# Designing a minibinder for a Paucilactobacillus lipoyl-binding domain-containing protein

Target sequence: MNQLKKILQQFLAIFNHHSSETYQQNGLQITEKNGLFEVGLTNQILEEVGEISFIKSPDLNDQINQGDQLLDVEGGKVVETFPAPTNGKIVALNSAIIDHPNNLSEQSQQWLVTIKSN

Starting design, a 64-residue minibinder: SEYDELMAELAELSEEEKEEYRELIEETREEKEAEYERNRDNGEPGALLMFIGFLIFEKDFDAL

Predicted starting complex, target first:
């Protein structure tokens, strides 16, 4: 086997051997694996806020601290703010949903931000 | 950490070896993106995480 391919396979093995955990915290649904946190809203919050008109998110590469204001969500029924679940950096944003929040519904959970914890 | 040790080993590659890795990494990224899309369509929680982890690795490698 090519030595270069072996090293890439070592990275993939490191990442693939970690189990993921899915849990809910402060209205967020969170899936964590290898220090990466995929964050979306719980079905309960999607039901409570109703049709979402606006989401305010951090910017890509922003450093955040646990408890900081991570997401602001304005719906037809409520305005709610959600705290960051961990210290870390924003490494991905779901721009398709954030820029067009009417695509998000109570029957479709989708991630909004991904955090790499520090 | 195992990741830090891997990156340190990769930093010692010759420029020719690094170029071969970049080609392999690009091919692998396409594969991981397809895996993400399939897992997303199947509704698997955390479907994005492997792809994002790989993109972070690619960025770190490009900075070597």
């Amino acid at each position: 086997m090519n030595q270069l391919k072996k090293i890439l396979q070592q990275f993939l093995a490191i990442f693939n051997h970690h189990s993921s955990e899915t849990y809910q915290q402060n209205g967020l649904q969170i899936t964590e694996k290898n220090g990466l946190f995929e964050v979306g809203l719980t079905n309960q919050i999607l039901e409570e806020v109703g049709e979402i008109s606006f989401i305010k998110s951090p910017d890509l590469n922003d450093q955040i601290n646990q408890g900081d204001q991570l997401l602001d969500v304005e719906g037809g029924k409520v305005v709610e703010t959600f705290p960051a679940p961990t210290n870390g950096k924003i490494v991905a944003l779901n721009s398709a949903i954030i820029d067009h929040p009417n695509n998000l519904s109570e029957q479709s959970q989708q991630w909004l931000v991904t955090i790499k914890s520090n | 950490s195992e990741y830090d040790e891997l990156m340190a080993e990769l930093a010692e590659l010759s420029e020719e070896e690094k170029e071969e890795y970049r080609e392999l990494i690009e091919e692998t990224r396409e594969e991981k993106e397809a895996e993400y899309e399939r897992n997303r369509d199947n509704g698997e929680p955390g479907a994005l995480l492997m792809f994002i982890g790989f993109l972070i690795f690619e960025k770190d490698f490009d900075a070597l």

All structures and binding outcomes described here are computed predictions, not measurements.

## The binder's second and third helices

Step 1 makes the change R22E in binder helix 2. The starting design, which is the first parent, has no reliable placement on the target, so R22 has no known partners. The change is predicted to be neutral, and the parent stays. Reversing this charge leaves the placement just as uncertain.

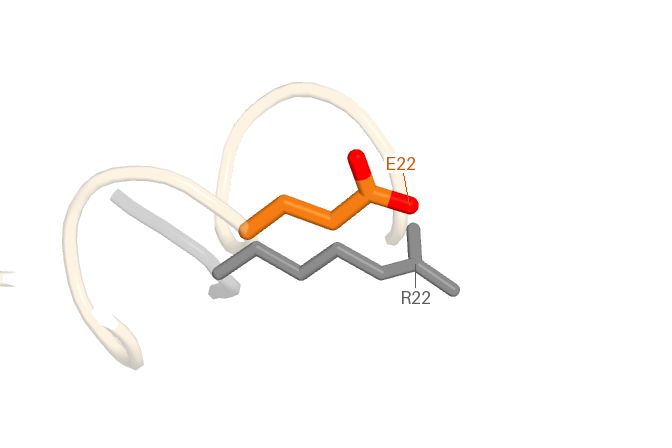
R22E, with no target residue near enough to draw; close-ups show the old side chain in gray, the new one in orange and target residues in blue. Only one of the repeated predictions is pictured each time, with dashes for its possible hydrogen bonds; the description keeps to bonds found in a majority of the models.

Step 2 tries P45Y at the start of binder helix 3, again with no contacts to assign to the old residue. The variant ranks lower and is dropped. It does not settle on the target either. Proline often suits the first turn of a helix, so the loss may reflect the binder's own structure.

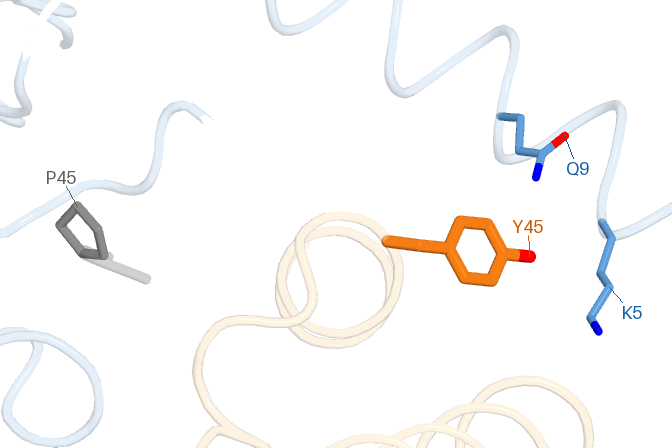
P45Y near target K5 and Q9, with the old binder overlaid on the new pose.

Step 3 shortens an acidic side chain in binder helix 2 with E17D. What E17 touches is unknown. Predicted affinity is about the same, so E17 is retained. The charge is conserved, and the binder still has no clear position.

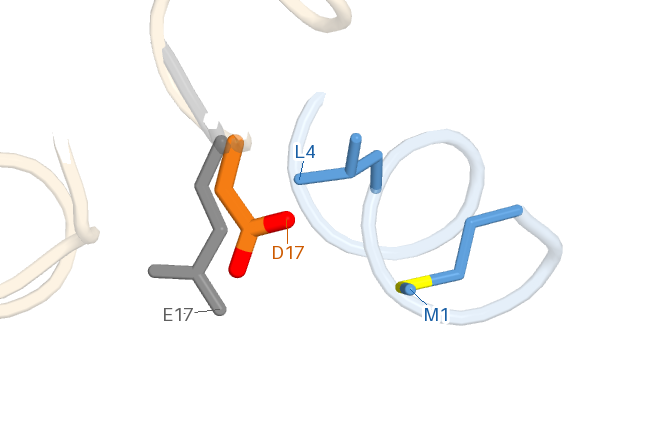
E17D with target M1 and L4.

In step 4, I56T puts a smaller, polar residue into binder helix 3, where the partners of I56 are undefined. This is computed to be unfavorable and is not kept. Threonine offers less nonpolar surface and is a poorer helix former, but without a dependable pose either explanation is tentative.

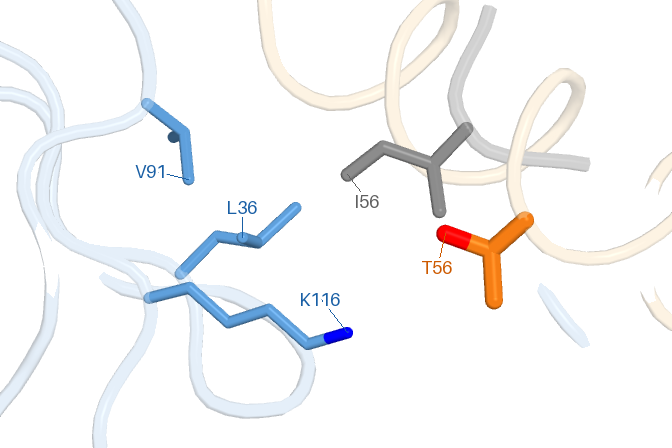
I56T with target L36, V91 and K116.

Step 5, F54V, replaces an aromatic ring in binder helix 3 with a small branched side chain. F54 has no established contacts at this point. The variant ranks about level with the parent, which stays. The ring appears dispensable in this background, where neither design docks convincingly.

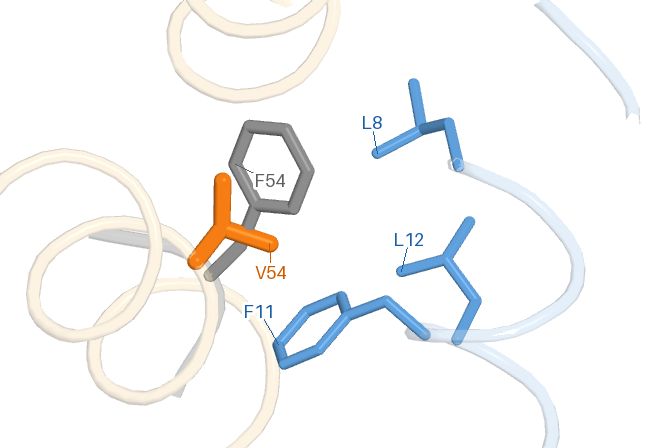
F54V with target L8, F11 and L12.

Step 6 changes the same residue, still without known partners, by F54K. Predicted affinity is lower, and F54 remains. The pose is again unresolved. Since valine is tolerated and lysine is not, the position may need nonpolar character more than a particular size.

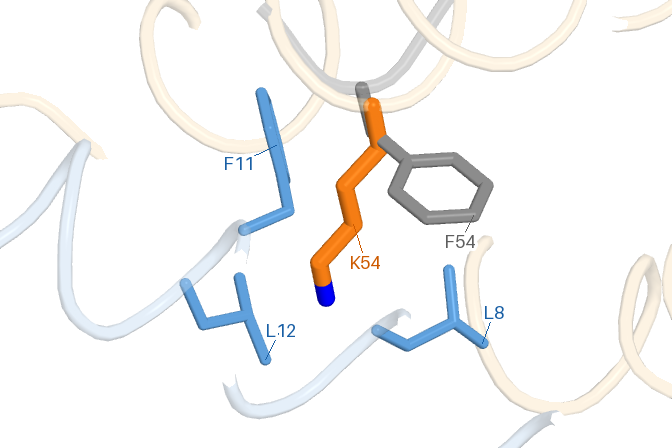
F54K with target L8, F11 and L12.

Step 7 enlarges a hydrophobic residue in binder helix 3 with L49F. No target neighbors can be trusted for L49. The change is predicted to be deleterious and is discarded. A rigid ring could be harder to accommodate than leucine, though the uncertain placement cannot confirm that.

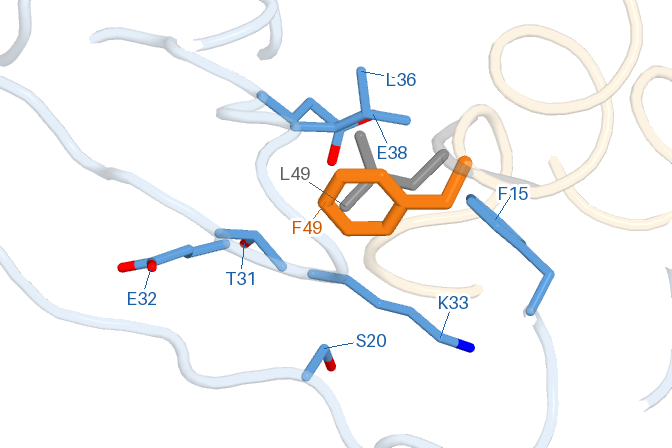
L49F with target residues including T31, K33, L36 and E38.

Step 8 is M50F at the next position, whose contacts are equally undetermined. It is expected to reduce affinity, so the parent keeps M50. The variant has no settled pose. Methionine can bend to fit its surroundings, and phenylalanine may lack the flexibility needed here.

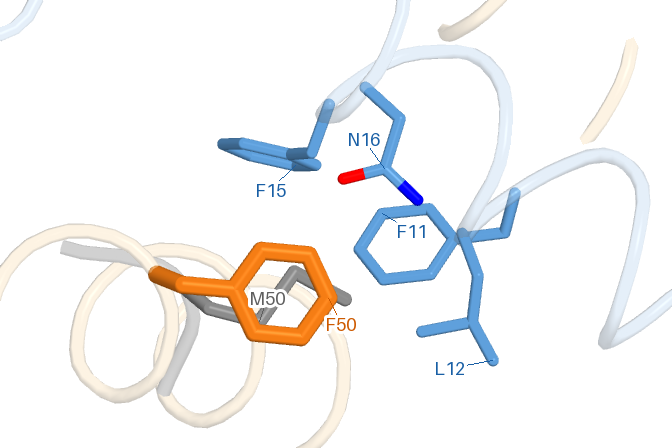
M50F with target F11, L12, F15 and N16.

Step 9 removes a hydroxyl group from binder helix 2 with Y21F. Like the rest of the starting design, Y21 has no assignable contacts. The variant ranks much higher and becomes the parent. The binder now takes a defined position, with F21 against L4, I7 and L8 of the target's N-terminal helix. These side chains are all nonpolar. A tyrosine hydroxyl buried among them would probably give up water without finding a hydrogen-bond partner, a cost that phenylalanine avoids.

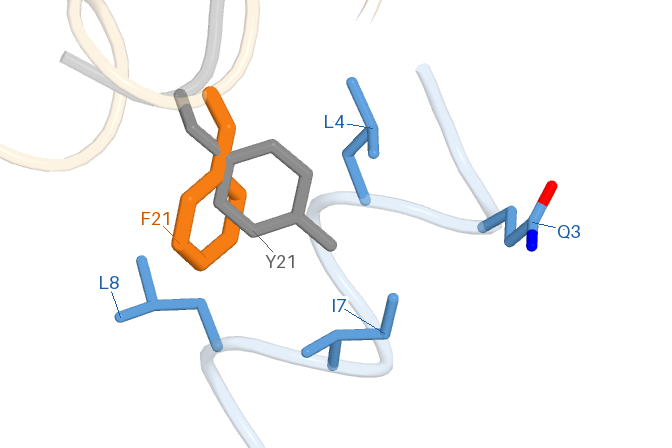
Y21F with target Q3, L4, I7 and L8.

## Along the target's N-terminal helix

Step 10 combines L24I and T28I in binder helix 2. In the parent, L24 lies against target M1, L4 and K5, while T28 touches target L8. Predicted affinity is far lower, and both changes are dropped. The binder loses its defined placement. Isoleucine branches close to the backbone, which could spoil the fit at position 24, and it is bulkier than threonine at position 28. The two effects cannot be separated.

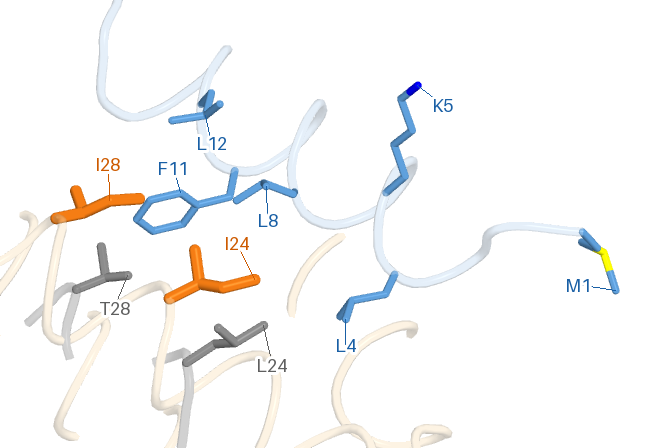
L24I and T28I with target residues including L4, K5 and L8.

Step 11 tries L6F in binder helix 1, where the leucine nestles among target Q10, F11 and I14. This is computed to be strongly unfavorable, and L6 stays. The new ring reaches only target F11. It likely cannot follow the surface that leucine fits, so the larger side chain ends up touching less of the target.

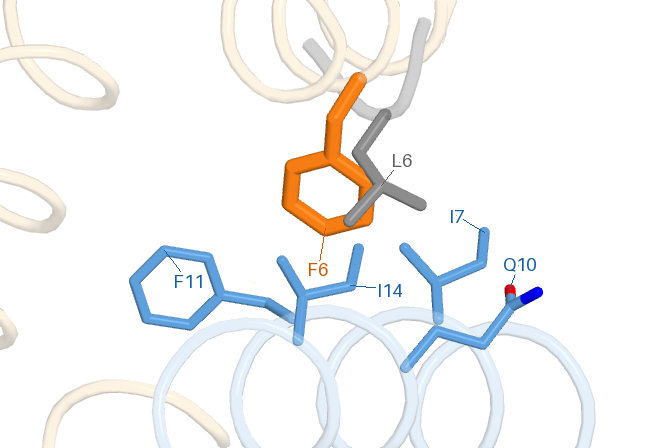
L6F with target I7, Q10, F11 and I14.

## The target's helix and the strands around K116

Step 12 pairs E9R in binder helix 1 with I56E in helix 3. Beforehand, E9 rests on target I7 and I56 on target K116. The pair is expected to enhance affinity, and both changes pass into the new parent.

R9 keeps the contact with target I7 and adds a hydrogen bond to target Q10. E56 lies against target V91 and K116 and forms a salt bridge with that lysine. A close approach of like charges, binder K59 and target K89, also disappears. Both new side chains can offer carbon atoms for packing and a charged tip for polar pairing, but this step alone cannot apportion the gain.

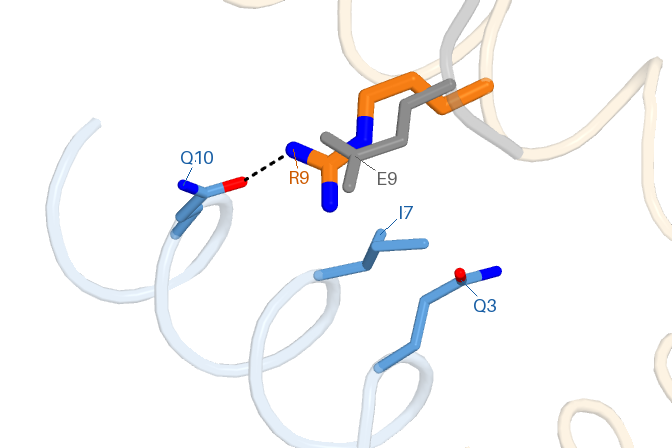
E9R with target Q3, I7 and Q10.

Step 13 makes Y36F in binder helix 2 and F57L in helix 3. Y36 only grazes target W111, and F57 sits against target F11. The variant ranks much lower and is set aside. F36 has no lasting contact, while L57 touches target F11 and F15. Binder Y3 gains target F15, and binder M7 and L10 gain target F11. Meanwhile binder T28, L49 and F54 lose target L8, E38 and F11, respectively. This suggests a shift of the whole interface, which either change could cause.

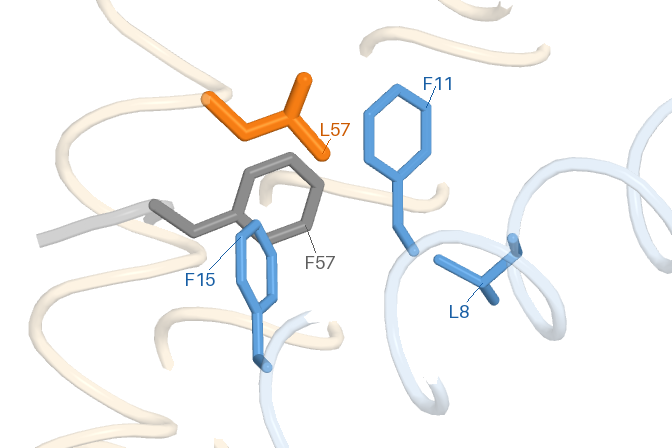
F57L with target L8, F11 and F15.

Step 14 returns position 56 to isoleucine with E56I, leaving R9 in place. The glutamate touches target V91 and is salt-bridged to target K116. Predicted affinity is lower, so E56 is retained. I56 still touches target K116, but the salt bridge and the V91 contact are gone. Binder K59 is again close to target K89, and a new backbone hydrogen bond between binder L48 and target E38 apparently does not compensate. This reversal shows that E56 contributes in its own right, probably through charge pairing. It leaves the value of R9 open.

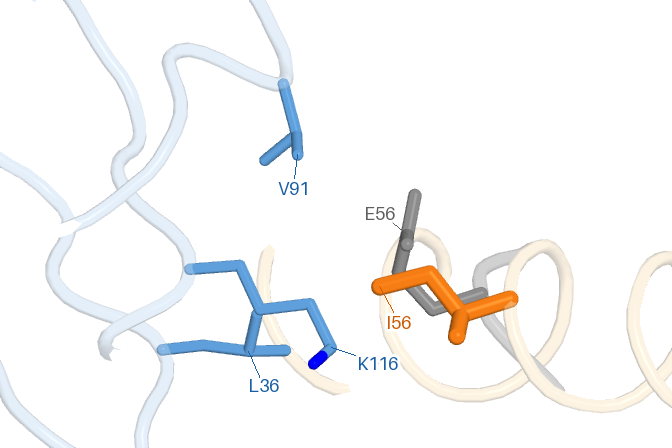
E56I with target L36, V91 and K116.

Step 15 introduces L10P in binder helix 1, replacing a leucine that contacts target I7. The change is predicted to be highly deleterious and is not adopted. P10 meets target F11 instead, as does binder M7, and binder L24 picks up target L8. Binder E20 loses target L4, and binder F54 loses target L8 and F11. Proline cannot donate a backbone hydrogen bond, so it may distort helix 1 and disturb packing well beyond its own position.

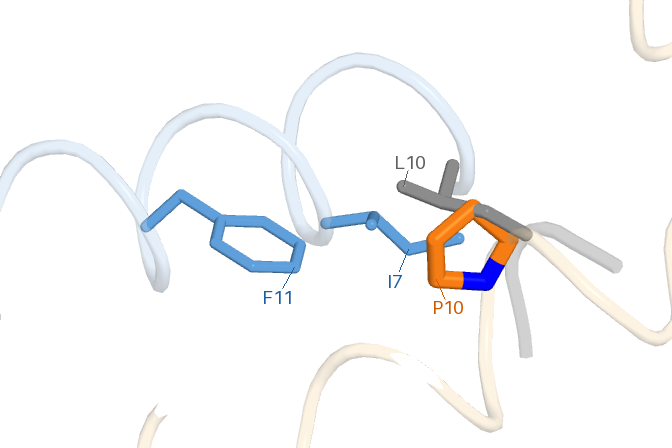
L10P with target I7 and F11.

Step 16 combines Y3F in binder helix 1 with D60I in helix 3. Y3 leans on target F11, and D60 makes only glancing contact with target K116. The pair is computed to be very unfavorable, and the parent is unchanged. No reliable pose remains. Both changes remove polar groups, including an acid near the target's lysine, but the contacts do not explain so large a loss. Removing a tyrosine hydroxyl, so useful at position 21, is no general recipe.

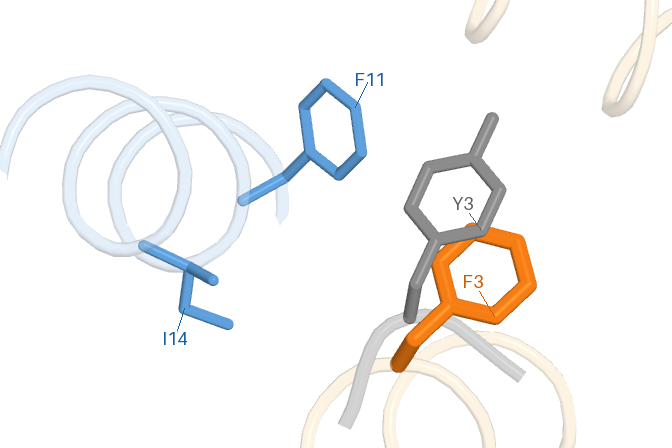
Y3F with target F11 and I14.

Step 17 trims one carbon from binder helix 3 with I52V. I52 sits on target L36 and A92, both in strands. The variant ranks lower, and I52 stays. V52 keeps target L36 but trades A92 for V91. Binder L48 gains a backbone hydrogen bond to target E38, while binder F54 loses target L12. Valine probably fills this nonpolar patch less completely, letting the helix settle differently.

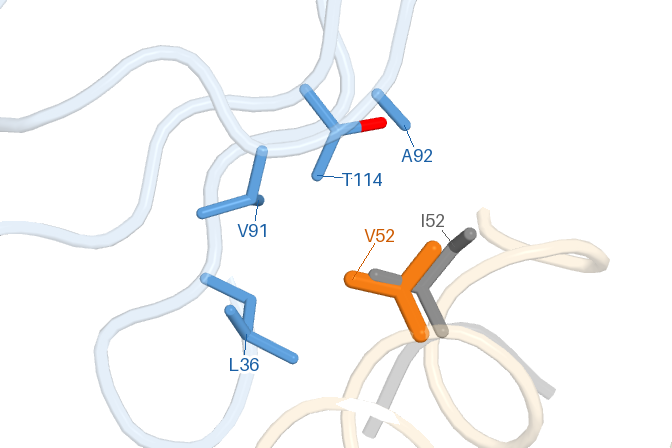
I52V with target L36, V91, A92 and T114.

Step 18 makes Y36L and E56R together. Binder Y36 brushes target W111, while E56 contacts target V91 and pairs with target K116. This is expected to reduce affinity sharply, and neither change is kept. The binder no longer has a dependable placement. Arginine would put a positive charge beside the target's lysine, a plausible source of repulsion, although losing the ring at position 36 may also contribute.

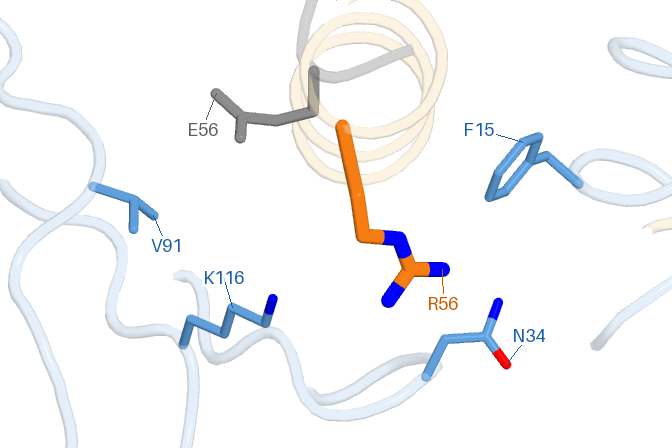
E56R with target F15, N34, V91 and K116.

## The start of binder helix 3

Step 19 adds a side chain with G46E. The glycine has no persistent contact with the target. Predicted affinity is higher, and the variant becomes the parent. E46 forms a hydrogen bond with target S20, in a loop, and a salt bridge with target K33, in a strand. It appears to reach polar partners that glycine leaves unused. Glutamate near the start of a helix may also stabilize the helix itself.

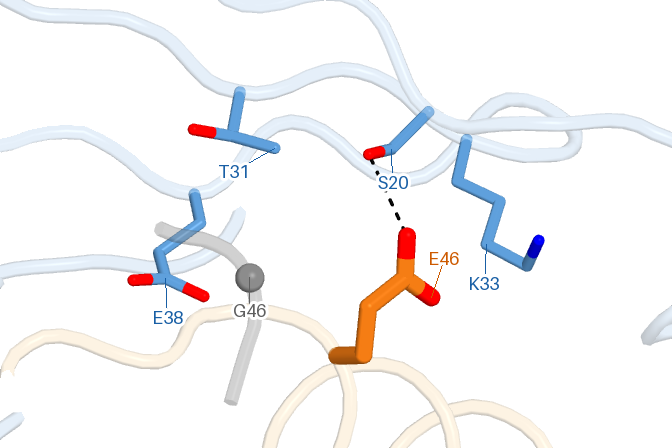
G46E with target S20, T31, K33 and E38.

## What the target asks of a binder

The best design overall carries E9R, Y21F, G46E and I56E. It ranks far higher than the starting design, and its interface is predicted with confidence.

Final sequence: SEYDELMARLAELSEEEKEEFRELIEETREEKEAEYERNRDNGEPEALLMFIGFLEFEKDFDAL

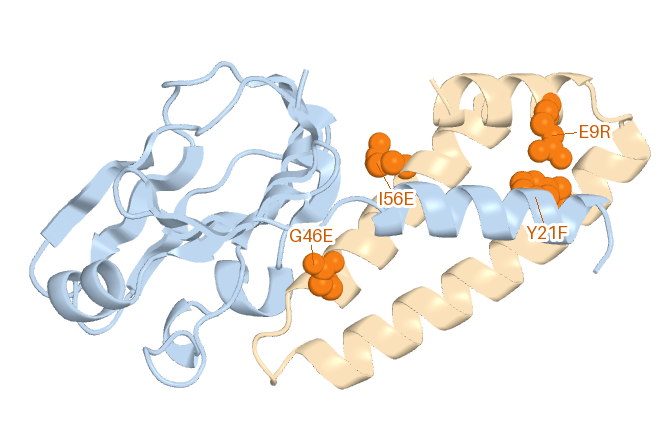
The final complex, with the target in pale blue, the binder in pale orange and side chains that differ from the start as orange spheres.

The predictions favor a closely fitted nonpolar surface against the target's N-terminal helix. The clearest preference is phenylalanine over tyrosine at binder position 21, facing target L4, I7 and L8. Binder L6, L10, L24 and T28 line the same helix. Binder Y3, F54 and F57 gather around target F11, and binder M50 covers target L12 and F15.

On the target's strands, the predictions favor aliphatic packing flanked by acids. Binder L49 and I52 cover target L36, with isoleucine preferred to valine at 52. Glutamates at binder positions 46 and 56 pair with target K33 and K116. Binder R9 and Y36 make hydrogen bonds to target Q10 and W111 in the final model, though neither has a benefit established on its own.

The predictions argue against proline at binder position 10, phenylalanine at 6, and giving up the acid at 56. They also disfavor phenylalanine at 49 or 50, lysine at 54 and tyrosine at 45, though that evidence comes from designs without a settled pose. Binder positions 3, 24, 28, 36, 57 and 60 are changed only in pairs, all with large predicted losses, so their original residues are the cautious choice.